The target is a penicillin-binding C-terminal domain-containing protein from the Bacteroidota/Chlorobiota group.

Target sequence: MAPGVAALTAPPDTLRSSATTGTPLIRALPAQLNNKPVSRYVLLEAPALSGVAGRSFAWIPEGTTPGTHDVRFRAQHPNAEPDTLVLRIELTS

Starting nanobody, numbered sequentially along the chain: EVQLVESGGGLVQAGGSLRLSCVASGIISSDSLMAWYRQPPGNERDWVATIYRRKTKYADSVKGRFTVSRDNAKNTLYLQMNSLEPEDTATYYCWDFSREIWGQGTLVTVSS

A model of the two together, with the target as the first chain:
Amino acid sequence: MAPGVAALTAPPDTLRSSATTGTPLIRALPAQLNNKPVSRYVLLEAPALSGVAGRSFAWIPEGTTPGTHDVRFRAQHPNAEPDTLVLRIELTS
Amino acid sequence: EVQLVESGGGLVQAGGSLRLSCVASGIISSDSLMAWYRQPPGNERDWVATIYRRKTKYADSVKGRFTVSRDNAKNTLYLQMNSLEPEDTATYYCWDFSREIWGQGTLVTVSS
């Protein structure tokens, strides 16, 4: 199940980053989405060798084909329904 | 149950050095992505440094002053902190991305 399908039918919030194969990507995720603070991010769809620590995303793009890679997160809010965040990564060699 | 335990924090004058340790209670994979984070008083946790195999990356605010390293035989992650500044005051945490766990933290206080 790909975030690209979700973006074609109902666009979630989308951030963009660039990465180079063989180099770790570290990306701070927003403290707020839709004017609501985010208490936690949970990975929904992500490439191998990636993870989230609080509001910090990390990825080691080893063995991954260059191109566009989408990472999907559930952004949890205090006292509100969660939002979906997409991080679209352009990976170059 | 896997635990991460940070140690080595304390009170130090500006310009000083400290070496933090993070010991894992289970076997650390040699290919684990591990990181140091810090939480200044009244703020959220900020990324400090990451290590994967021999590749390291640092936040701009600590680059050139901090060095992360790992001793896989001892299941230990280190953070060498040199030229400490009062802005480095924080509770320091290690994180193992494969286990998705935090340690309990070790407090570093840098006085001017």

All structures and binding effects here are predicted by computation, and none was measured experimentally.

## K57R

The first mutant swaps lysine for arginine in the nanobody's CDR2, where Lys57 hydrogen-bonds to the backbone of target Pro24. It ranks worse than the starting design, which remains the working design. No reliable binding pose emerges. The charge is unchanged, so arginine's broader tip may be the difficulty.

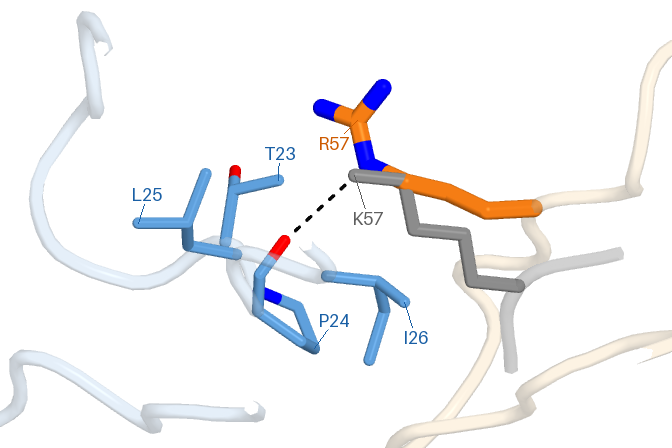
K57R beside target Thr23, Pro24, Leu25 and Ile26, with the old side chain in gray, the new one in orange and the target's residues in blue. The close-ups each come from a single predicted structure, whose polar contacts are dashed; a bond that most other predictions lack is treated as absent in the text.

## K55Y

Lys55, also in CDR2, lies against target Gly22, hydrogen-bonds to its backbone and forms a salt bridge with target Glu62. With tyrosine here, predicted binding is about the same, and the edit is not kept. Tyr55 and the nanobody's Tyr52 now rest on target Pro24, while Lys57 loses its hydrogen bond. Ring contacts with the proline may roughly offset the lost polar interactions.

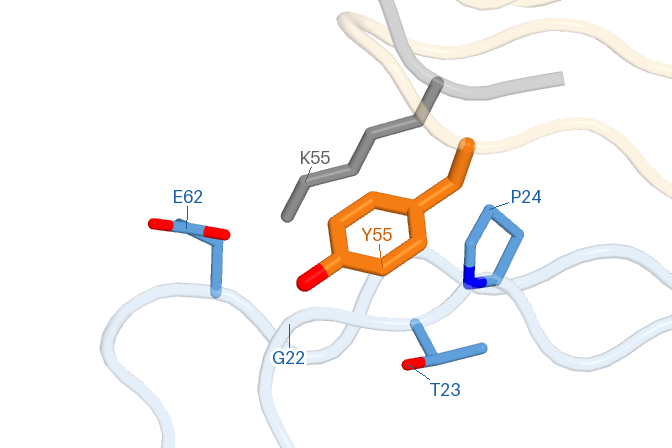
K55Y with target Gly22, Thr23, Pro24 and Glu62.

## F97R

In CDR3, Phe97 covers target Gly51, Val52, Ala53 and Ala58. Replacing it with arginine is expected to hurt badly, and the complex can no longer be modelled with confidence. These small, nonpolar target residues probably offer nothing to compensate for burying a charge.

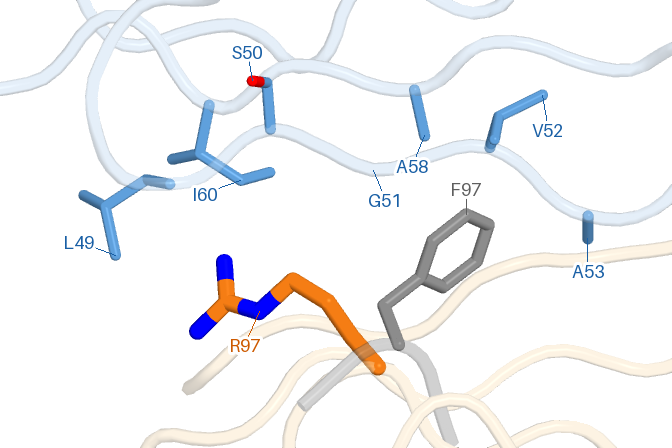
F97R laid onto the earlier pose, with target Leu49 through Ala53, Ala58 and Ile60.

## F97L

Leucine is next to replace the Phe97 ring on that same nonpolar patch. This mutant is a better predicted binder and becomes the working design.

The pose shifts, placing Leu97 against target Ser50 and Ile60. The nanobody's Leu33 and Tyr52 gain contact with target Pro24, and its Trp95 reaches target Ala58. A smaller side chain that is still hydrophobic seems to let the rest of the binding face settle closer.

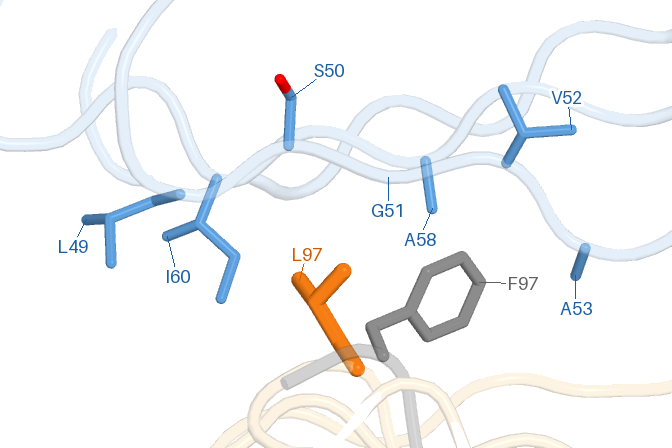
F97L with target Leu49 through Ala53, Ala58 and Ile60.

## L97I

Leu97, now touching target Ser50 and Ile60, changes to its isomer isoleucine. The mutant ranks far worse, with no dependable pose, so leucine stays. Isoleucine branches one carbon nearer the backbone, which suggests that shape matters here as well as hydrophobicity.

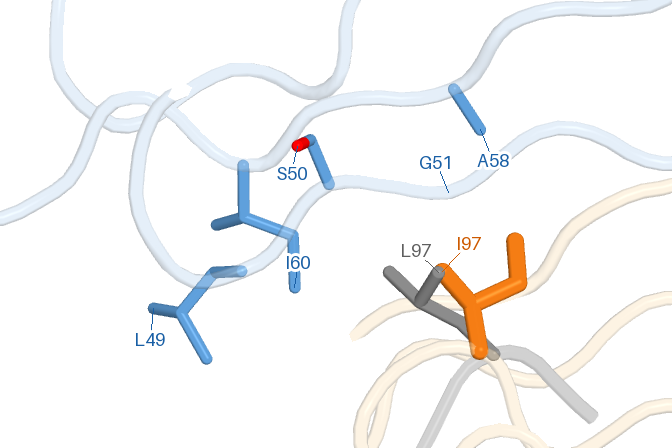
L97I with target Leu49, Ser50, Gly51, Ala58 and Ile60.

## E100K

This edit reverses the charge of CDR3's Glu100, which only grazes target Ser50, Gly51 and Val52. It is predicted to boost binding and joins F97L in the working design. Lys100 merely brushes target Ser50 and Gly51, so direct contacts don't explain the gain. Longer-range electrostatics or an effect on the loop's shape could be responsible.

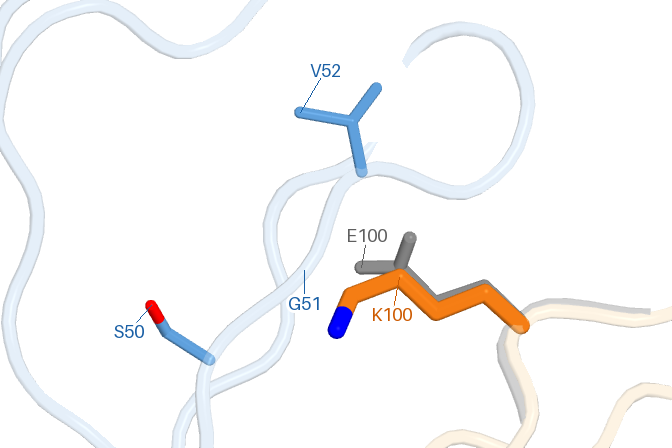
E100K near target Ser50, Gly51 and Val52.

## W95H

Trp95, at the base of CDR3, lies over target Ala53 and Ala58. With histidine in its place, the mutant is far inferior by the score and is set aside. Its pose is uncertain. Alanines leave room for a broad ring, and the smaller, more polar histidine probably cannot cover them as well.

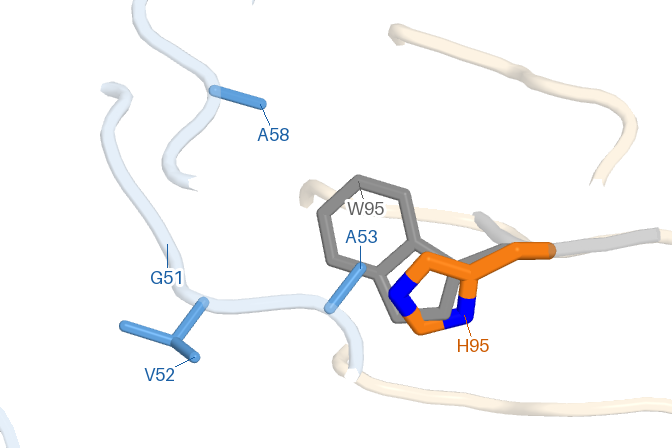
W95H laid onto the earlier pose, with target Gly51, Val52, Ala53 and Ala58.

## Y52R

Here arginine replaces CDR2's Tyr52, which touches target Pro24, Ile60 and Glu62 and hydrogen-bonds to that glutamate. The result is a much poorer predicted binder with no convincing pose, and tyrosine is retained. Arginine could in principle pair with the glutamate, but it likely makes a poor substitute for a ring that also fits the proline and isoleucine.

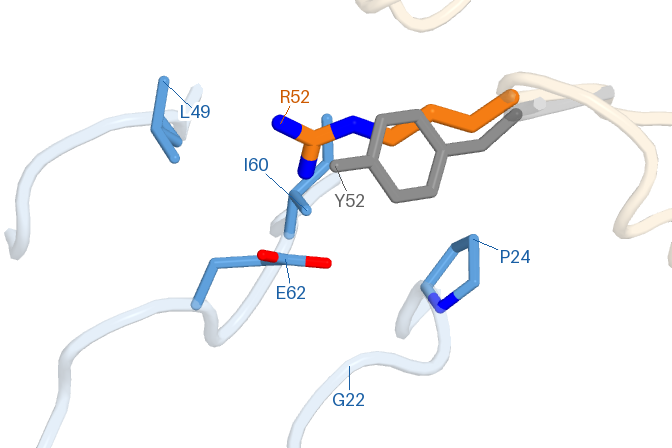
Y52R laid onto the earlier pose, with target Gly22, Pro24, Leu49, Ile60 and Glu62.

## K100N

Lys100, in light contact with target Ser50 and Gly51, becomes the shorter, neutral asparagine. The edit is predicted to diminish binding sharply and is dropped. Asn100 just skims target Val52, so again the contacts reveal little. Lysine outranks both an acidic and a neutral residue here, which is consistent with a benefit from positive charge.

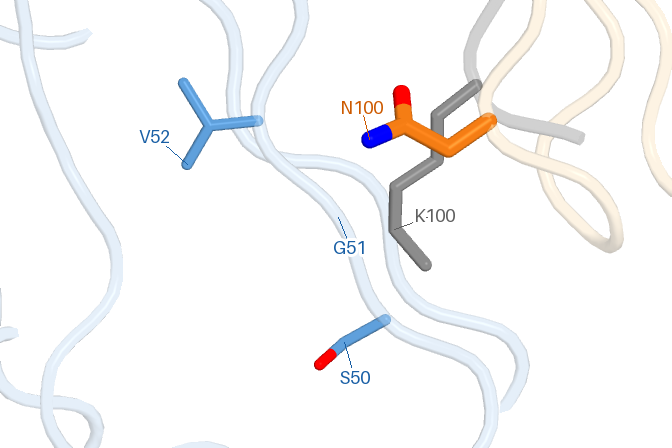
K100N near target Ser50, Gly51 and Val52.

## R53K

CDR2's Arg53 forms a salt bridge with target Glu62. Switching it to lysine leaves the ranking essentially unchanged, and the working design keeps arginine. Lys53 makes the same salt bridge, so either positive side chain appears to serve.

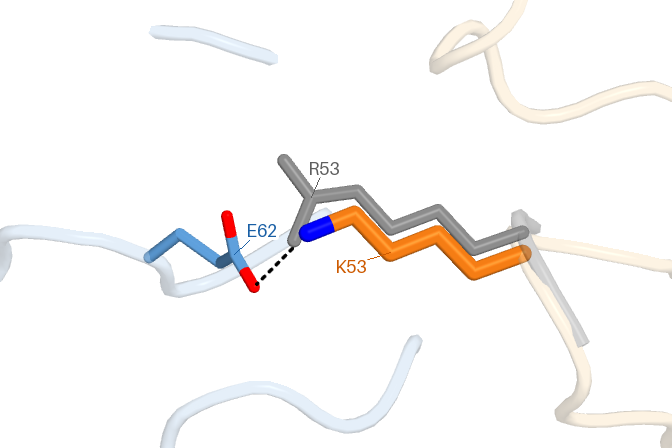
R53K with target Glu62.

## K57W

Tryptophan replaces Lys57, the CDR2 residue that hydrogen-bonds to the backbone of target Pro24. This is expected to hurt considerably, so lysine stays.

Trp57 does lie against the proline, and the nanobody's Leu97 picks up target Gly51. However, its Lys55 loses hydrogen bonds to the target's Gly22 backbone and Thr23. Together with K57R, this suggests that side chains bulkier than lysine sit awkwardly beside this target loop.

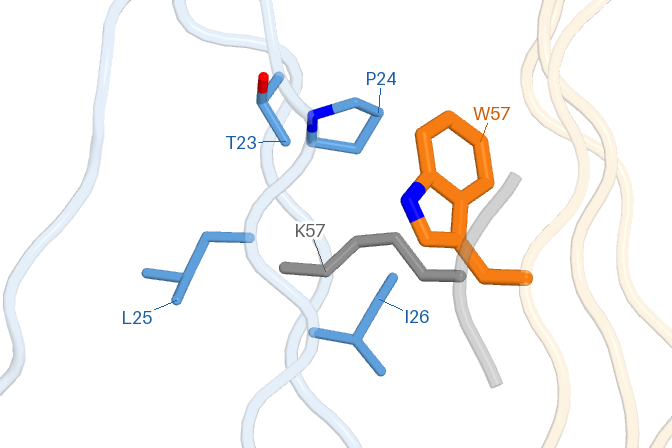
K57W with target Thr23, Pro24, Leu25 and Ile26.

## L97N

Asparagine puts a polar amide where Leu97 meets target Ser50 and Ile60. By the score this mutant is far inferior, and it is discarded. No trustworthy pose is found. Although asparagine resembles leucine in outline, its amide is probably costly to bury beside an isoleucine.

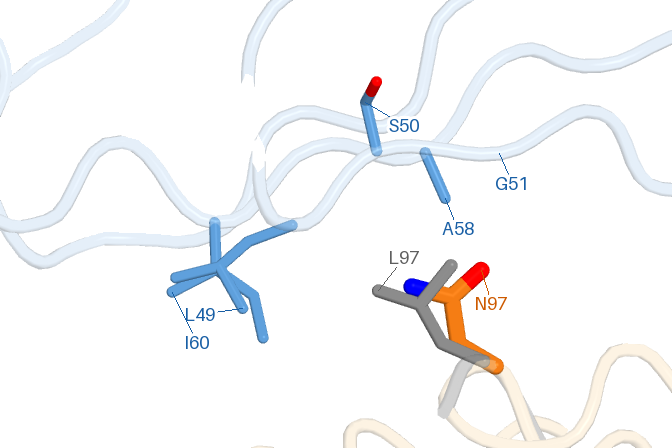
L97N laid onto the earlier pose, with target Leu49, Ser50, Gly51, Ala58 and Ile60.

## L33V

In CDR1, Leu33 contacts both Pro24 and Ile60 of the target. Shortening it to valine gives a mutant that ranks much worse, and the working design is unchanged. The prediction does not settle on a clear pose. Valine is also hydrophobic, but it may lack the reach to span the two target residues.

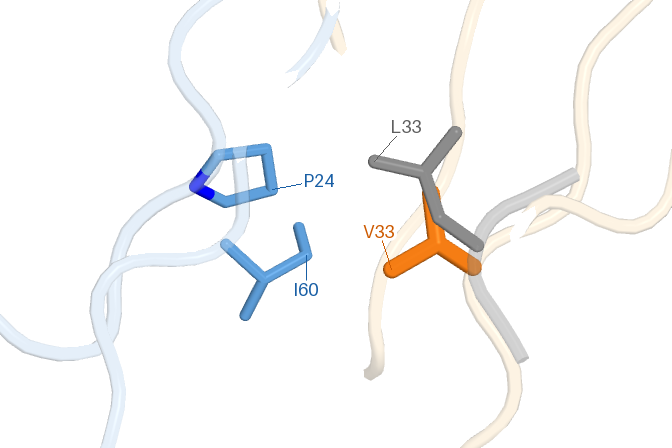
L33V with target Pro24 and Ile60.

## W95Y

Tyrosine takes the place of Trp95 over target Ala53 and Ala58. Binding is predicted to diminish greatly, so tryptophan is kept. As with histidine, the pose is unreliable. An aromatic ring alone is apparently not enough, and the site may need the full breadth of tryptophan's fused rings.

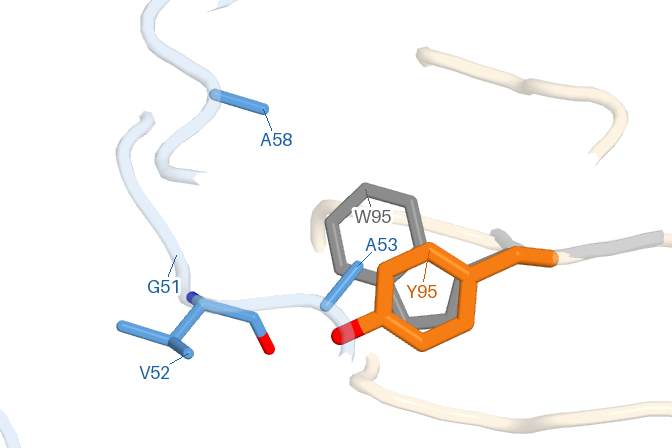
W95Y laid onto the earlier pose, with target Gly51, Val52, Ala53 and Ala58.

## L97A

This edit trims Leu97, the CDR3 contact with target Ser50 and Ile60, down to alanine. The mutant is a far poorer predicted binder and is not carried forward. It has no well-defined pose. Going from phenylalanine to leucine was favorable, but a lone methyl group probably leaves a gap.

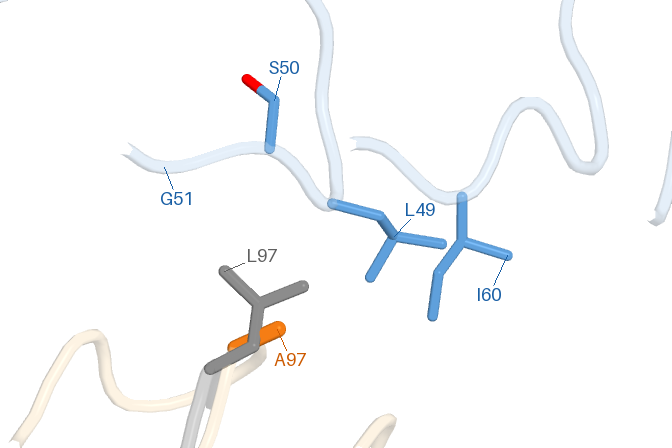
L97A with target Leu49, Ser50, Gly51 and Ile60.

## T50Y

The nanobody's Thr50, in CDR2, rests against target Ile26. Enlarging it to tyrosine is expected to help, and this mutant becomes the working design.

Tyr50 keeps the Ile26 contact, extends to target Pro24 and hydrogen-bonds to the proline's backbone, while Lys57 gives up its own bond there. The likely advantage is that one fairly rigid side chain now supplies both nonpolar contact and the hydrogen bond.

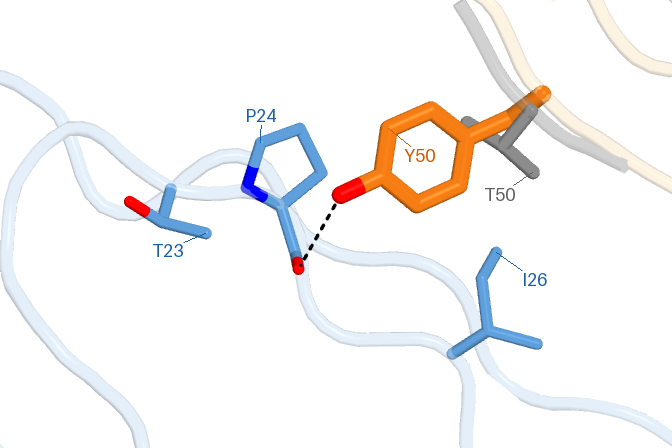
T50Y with target Thr23, Pro24 and Ile26.

## The best design

The best design overall carries T50Y+F97L+E100K. It ranks far better than the starting nanobody, and its interface is predicted with confidence.

Final sequence: EVQLVESGGGLVQAGGSLRLSCVASGIISSDSLMAWYRQPPGNERDWVAYIYRRKTKYADSVKGRFTVSRDNAKNTLYLQMNSLEPEDTATYYCWDLSRKIWGQGTLVTVSS

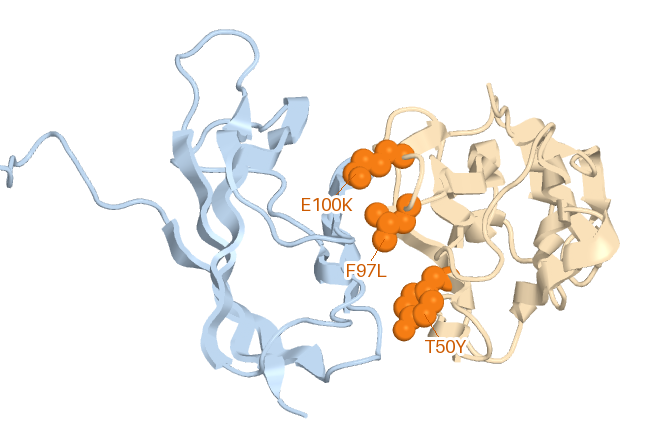
The whole final complex, with the target in pale blue, the nanobody in pale orange and the side chains that differ from the start as orange spheres.

## What this target wants

The predictions favor closely fitted hydrophobic side chains at the center of the interface. The nanobody's Trp95 covers target Ala53 and Ala58, its Leu97 meets target Ser50 and Ile60, and its Leu33 spans target Pro24 and Ile60. Even conservative replacements rank far worse at these positions. At 97, phenylalanine is workable and leucine better, while isoleucine, alanine, asparagine and arginine are best avoided.

Around target Pro24, the predictions favor tyrosines that combine ring contact with a hydrogen bond: the nanobody's Tyr50 bonds to the proline's backbone and its Tyr52 to target Glu62. Arginine is a poor replacement at 52, as are arginine and tryptophan at 57.

The polar edge allows more choice. Nanobody position 53 can pair with target Glu62 through arginine or lysine, and position 55 does about equally well with lysine or tyrosine. Lysine is the best residue tried at 100, despite making little contact.

The nanobody's framework completes the modelled interface, although these positions were never varied. Its Tyr37 and Trp102 lie on target Ala53, with Tyr37 also hydrogen-bonding to target Ser56. Its Trp47 rests on target Ile26, and its Glu44 forms a salt bridge with target Arg55.